# Minibinder replacements against the Era G domain

The target is the Era-type G domain of GTPase Era from Tropheryma whipplei.

Target sequence: RSGIITLVGRPNVGKSTLINSLVGEHLSITSDKPQTTRRIIRGVISRMNAQIAITDTPGIHKPKTPFGKGLNEMTTCALSASDSIGICLPVNQKIGSGDRFILDKVEAIGPYKKIAIVTKIDRVEKRDLLLKLSEISDLGCNFAAVVPVSAKRAVQIDLLKDVFFENCLN

Starting binder: MSYEGITIRDFEYKGREYLLLVKIENDDDDNPSWKLFILPDDDGDDYSFPVIVEDIKGQKATDETVDKHAKKHLD

Structure prediction before any mutation:
Amino acid sequence: RSGIITLVGRPNVGKSTLINSLVGEHLSITSDKPQTTRRIIRGVISRMNAQIAITDTPGIHKPKTPFGKGLNEMTTCALSASDSIGICLPVNQKIGSGDRFILDKVEAIGPYKKIAIVTKIDRVEKRDLLLKLSEISDLGCNFAAVVPVSAKRAVQIDLLKDVFFENCLN
Amino acid sequence: MSYEGITIRDFEYKGREYLLLVKIENDDDDNPSWKLFILPDDDGDDYSFPVIVEDIKGQKATDETVDKHAKKHLD
């Protein structure tokens, strides 16, 4: 069995560090084919009977100029090719307009299984984590799971992989 | 305890410590609703459990009902 999960998030939410923590061996496969541009496979996680490719969409963000619209259309196409979407939200930052833009884009392209990945939990006390979880609940998004993690301390990384294998296989 | 807005409290059950967050969504006596979030808070720091969230409707948040719903998830 196989699946593709695409990780999304504002710049500096800990996505690259998370990917490095998830993947034991790094593979970087880039396609120049027109229908697959802007999708970068960052690695593969494996179980006995299953593999999940973890991909990155570096261009999904609020456009700052008119030229940014073309880039976001290509990124939307790459998201449509995914089995699931992992949305990275750092616990120590407020949910702002950049986060809402990403969430709106993900909702507009279809009813994917969405996983909220609450990053950087090593930086706050558990009371602050609870408050963030309440804030995420208020977004009204139908997440298949909400998983707090710290890539820096390897907290709940194995649980996140279990959630991926439960929810992201084709 | 009085539950208004967001309340965070300690909770011990079966030898483990938790933090509960109770968020009141509607305190109308005819249609009460609230959310319960549960997070482990013991000295084991090598993992947190998956987030436990429950939407409760038709029942007011009191010490008794909050404890009942928390225990249901931890049994």

All structures and binding changes here are computed predictions, and none has been checked by experiment.

## 1. D46P/F49Y/V51I

The loop replacements D46P/F49Y/V51I rank worse than the starting binder, which remains the working design. Position 46 makes no lasting contact either way, and I51, like valine, rests on target L133 and P148. Y49 still grazes target Q156 but no longer L159. These small differences single out no cause.

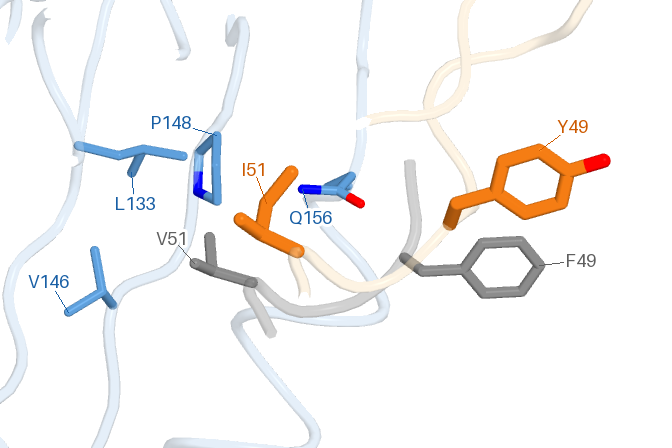
F49Y and V51I near target L133, P148 and Q156, with old side chains gray, new ones orange and target residues blue. Here and below, any dashes link polar atoms that lie close in one sampled model; the text goes by what most predictions agree on, which may be fewer bonds.

## 2. I6V/I8R/P50V

Computed binding goes down with I6V/I8R/P50V. In the working design, I8 on the first strand lies against target R127 and L131, while I6 and loop residue P50 only brush the target. The candidate cannot be placed reliably, so repulsion between R8 and target R127 is just one possible cause.

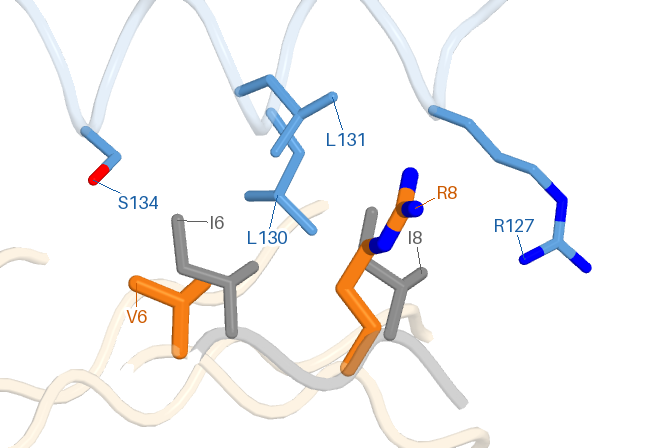
I8R and I6V beside target R127, L130, L131 and S134.

## 3. I8V/L19V/D41E

I8V/L19V/D41E is predicted to impair binding severely. Binder strand residues I8 and L19 together cover target K126, R127, L130 and L131, while loop residue D41 skims K126. The shorter valines may leave this helix poorly covered, though the candidate has no dependable bound structure to confirm it.

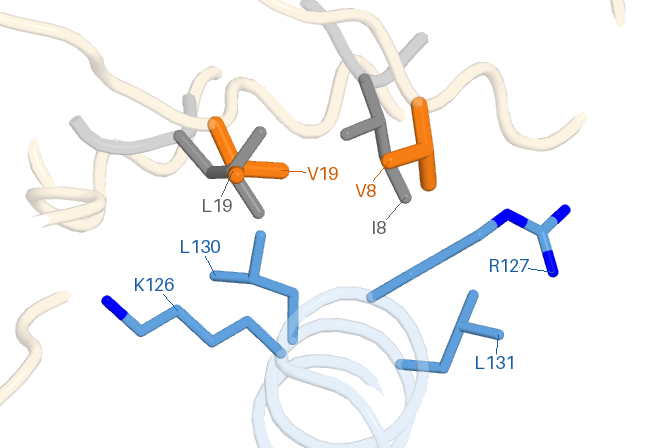
L19V and I8V with target K126, R127, L130 and L131.

## 4. L39D/S48T/V51M

With L39D/S48T/V51M, the modelled interaction gets much weaker. L39 on the binder's third strand sits against target K126, L129 and L130, and burying a charged aspartate beside those leucines is probably costly. The new binding geometry is uncertain, and both loop replacements also alter contacting residues, so they may share the blame.

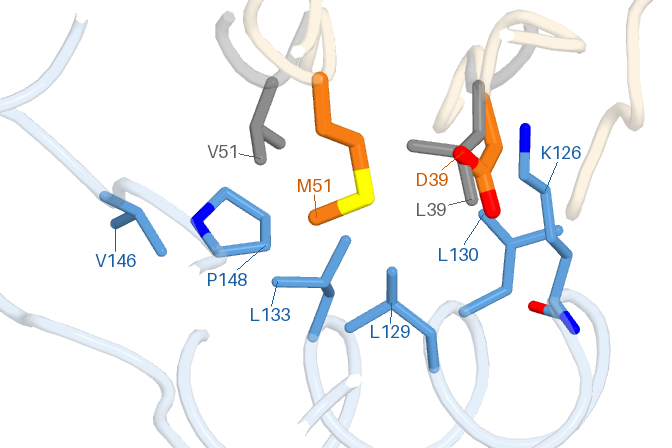
L39D and V51M laid onto the earlier design's pose, near target K126, L129, L130, L133 and P148.

## 5. F37Y

F37Y is inferior by the score. The original phenylalanine, on the third strand, lies against target L133, S134 and S137. Tyrosine adds only a hydroxyl, which may lack room or a hydrogen-bond partner there, but no trustworthy pose is available to show this.

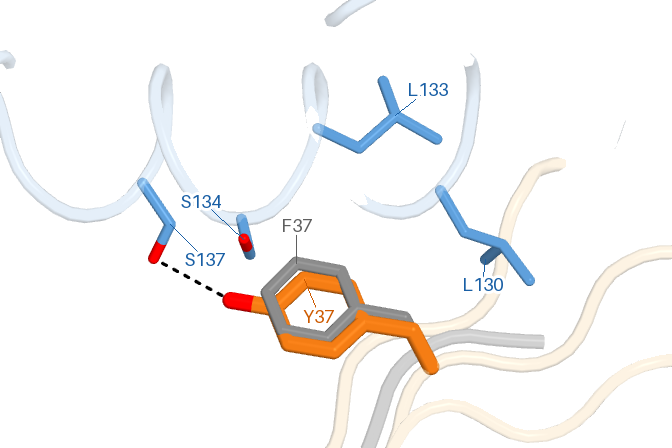
F37Y alongside target L130, L133, S134 and S137.

## 6. S48N

S48N ranks better and enters the working design. In this binder loop, serine makes a backbone hydrogen bond to target Q156, whereas asparagine only grazes that residue. These contacts do not explain the gain; asparagine may favor a different loop shape.

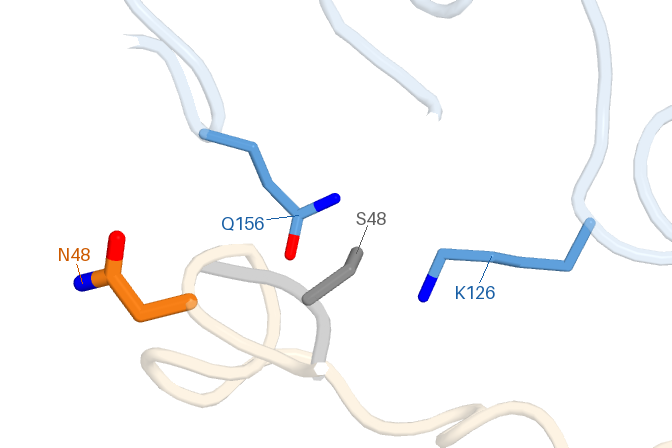
S48N with target K126 and Q156.

## 7. N48S/I52F/D63E

The modelled interaction gets weaker with N48S/I52F/D63E. Binder position 48 still brushes target Q156, and positions 52 (fourth strand) and 63 (helix) hold no steady contact. Binder Y47 gains packing on target I121, K126 and Q156, without a net benefit. Undoing S48N is a plausible cause, but it is not isolated here.

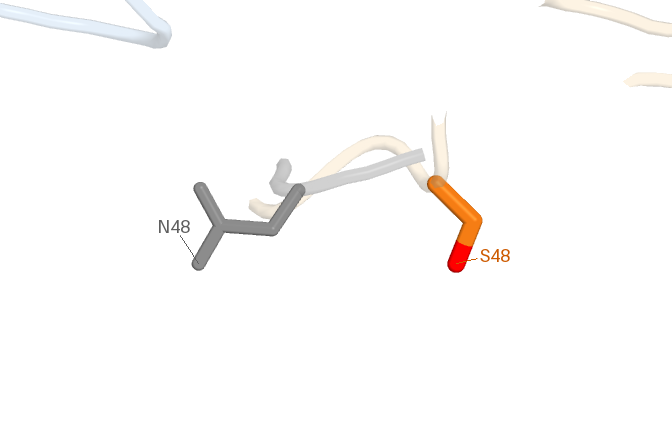
N48S with the old binder laid onto the new pose and no target residue near enough to draw.

## 8. F49Y

On its own, F49Y is predicted to impair binding. In the working design, loop residue F49 now packs against target Q156 and forms a backbone hydrogen bond to it. Tyrosine keeps the bond but loses the packing, suggesting that the more polar ring settles less well.

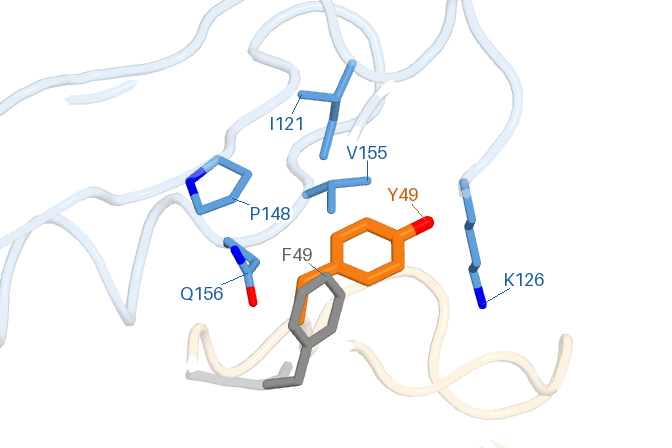
F49Y among target I121, K126, P148, V155 and Q156.

## 9. F49G

F49G ranks worse than the working design. Glycine preserves the backbone hydrogen bond to target Q156 but has no side chain to pack there, and it may loosen the loop. New contacts from binder D45 to target V155, and from binder Y47 to target I121 and K126, apparently do not compensate.

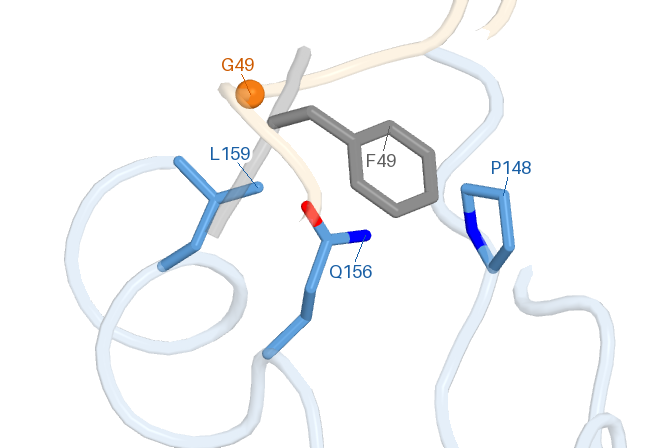
F49G near target P148, Q156 and L159.

## 10. E17K/D29P/Y47E

Computed binding goes up with E17K/D29P/Y47E, and all three replacements are carried forward. Binder positions 17 (second strand) and 29 (loop) have no stable contact before or after, and loop position 47 gives up its packing on target V155. Direct contacts therefore offer no explanation. Loop stiffening by proline or the redistributed charge could contribute.

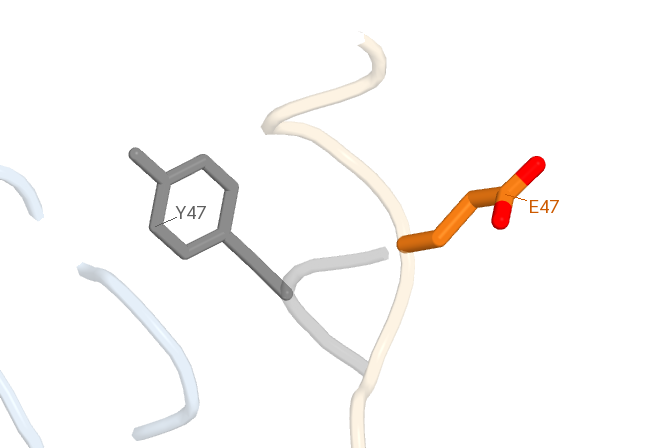
Y47E with the old binder laid onto the new pose, where no target residue is close enough to show.

## 11. F49Y

In the updated working design, F49Y is far inferior by the score. Binder F49 now rests on target P148, V155 and Q156. Tyrosine retains V155, Q156 and the backbone hydrogen bond, but trades P148 for target K126. The hydroxyl may steer the ring away from a favorable nonpolar contact with proline.

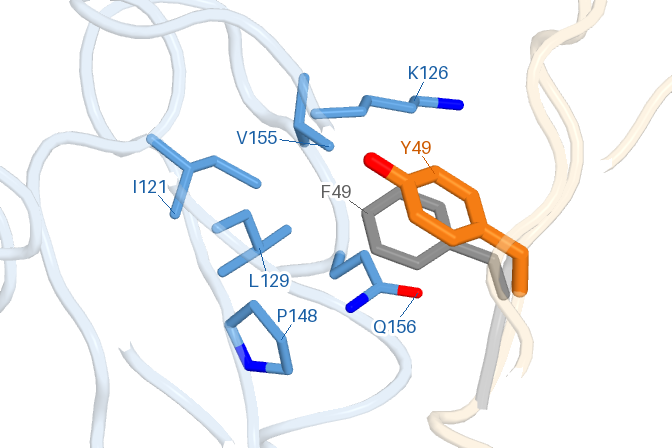
F49Y with target K126, P148, V155 and Q156 among the surrounding residues.

## 12. I8F/F49S

I8F/F49S makes the modelled interaction weaker. On the binder's strands, F8 adds target L130 to the isoleucine's contacts and I6 gains target L131, while L21 loses target S134. In the loop, S49 keeps only the backbone hydrogen bond to target Q156. Losing the ring at 49 may outweigh any added strand packing, though the effect of I8F alone is unknown.

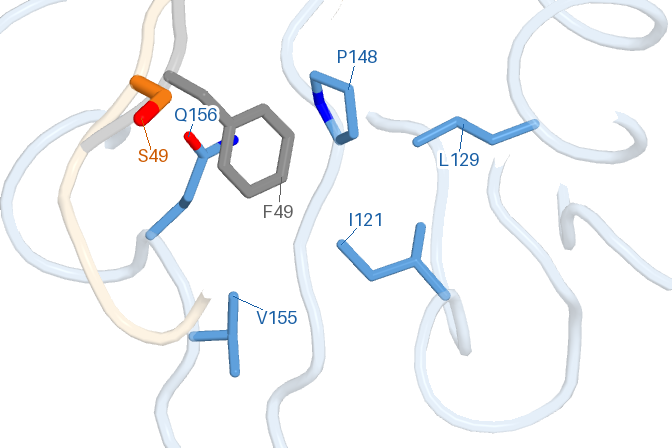
F49S near target I121, L129, P148, V155 and Q156.

## 13. V51I

Computed binding drops sharply with V51I. This loop position still meets target L133 and P148, but binder F49 loses P148 and binder F37 loses target S137. Binder K35 exchanges its hydrogen bond to S137 for packing, and binder E47 gains a backbone hydrogen bond with target Q156. The extra methyl group seems to push neighboring contacts out of place.

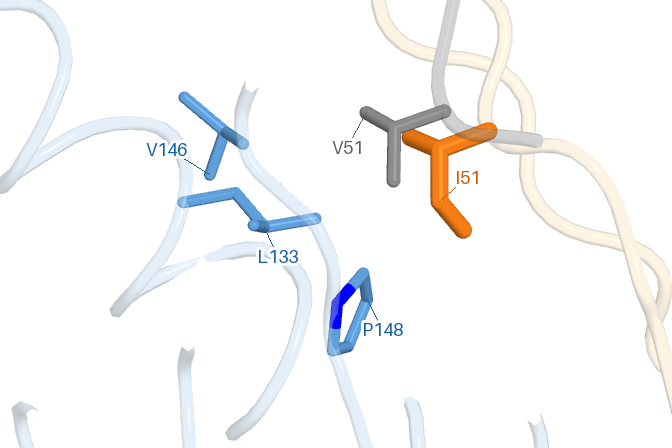
V51I against target L133, V146 and P148.

## 14. V22I/D41N

V22I/D41N is predicted to improve binding, and both replacements join the working design. Position 22 on the second strand has no persistent target contact, and loop position 41 only skims target K126 as either residue. The contacts leave the gain unexplained, and neither replacement can be credited separately.

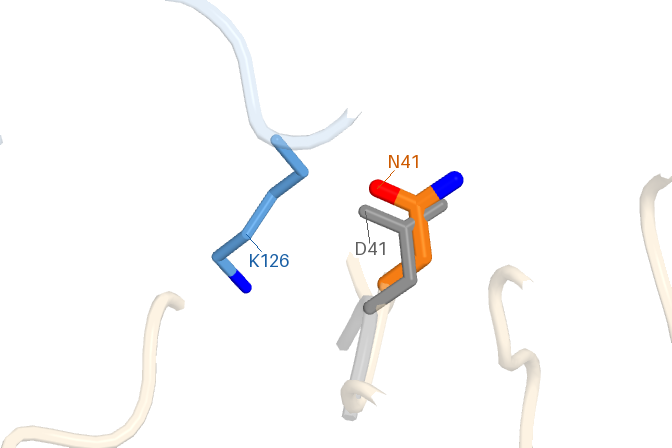
D41N beside target K126.

## 15. F49S

F49S alone ranks far worse. Serine holds the backbone hydrogen bond to target Q156 but surrenders the ring's packing on P148, V155 and Q156. This suggests that the bond cannot substitute for a large nonpolar side chain in this loop.

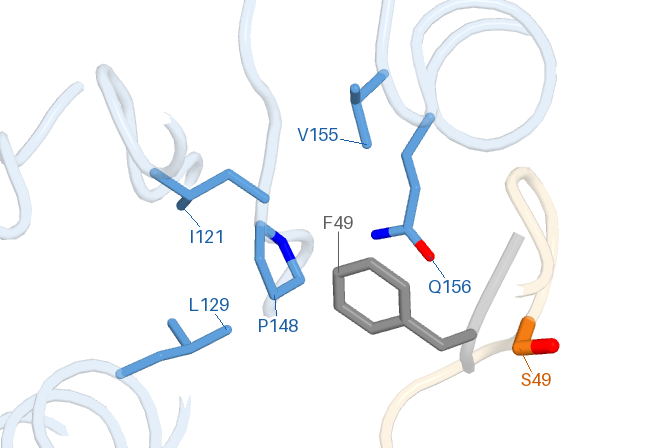
F49S facing target P148, V155 and Q156, with I121 and L129 also drawn.

## 16. N41H/E47H/F49I

The modelled interaction gets much weaker with the loop replacements N41H/E47H/F49I. H41 presses more closely on target K126, while H47 only brushes target V155 and Q156. I49 keeps the backbone hydrogen bond but packs against K126 instead of target P148, V155 and Q156. That shift fits the other losses at position 49, although the histidines may also contribute.

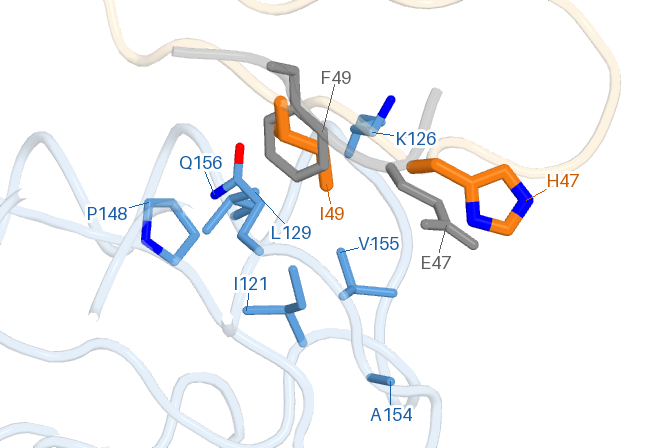
F49I and E47H near target K126, P148, V155 and Q156.

## Final design and target preferences

The best design overall carries E17K/V22I/D29P/D41N/Y47E/S48N. It ranks far better than the starting binder, and its interface is predicted with confidence.

Final binder: MSYEGITIRDFEYKGRKYLLLIKIENDDPDNPSWKLFILPNDDGDDENFPVIVEDIKGQKATDETVDKHAKKHLD

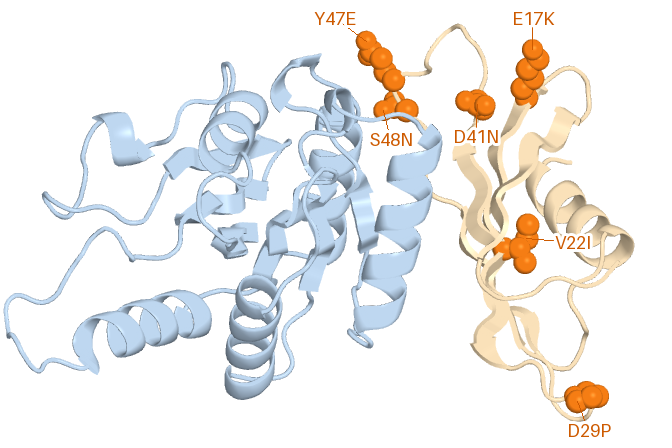
The final complex, with the target pale blue, the binder pale orange and side chains that differ from the start as orange spheres.

The predictions favor a hydrophobic sheet face laid along the target helix from K126 to D138. Binder I8, L19, L21 and L39 supply large aliphatic side chains, and F37 supplies a ring that fares better without a hydroxyl. Candidates that shorten or charge this face rank worse, although each carries several replacements. Polar contacts flank it: binder K23 forms a salt bridge with target D138, and binder P40 makes a backbone hydrogen bond to target K126. Binder E25 leaves a like charge near D138, with untested consequences.

At the neighboring target patch of P148, V155 and Q156, the predictions favor phenylalanine at binder position 49. Tyrosine, glycine and serine each lower computed binding, as does a candidate containing isoleucine. Binder position 51, against target L133 and P148, is best left as valine, since even isoleucine appears too large.

The predicted gains come from positions with little or no final contact, including N48 and the groups K17/P29/E47 and I22/N41. The predictions thus favor keeping the nonpolar core, avoiding added polarity at 37 and 49 or added bulk at 51, and varying the residues around them.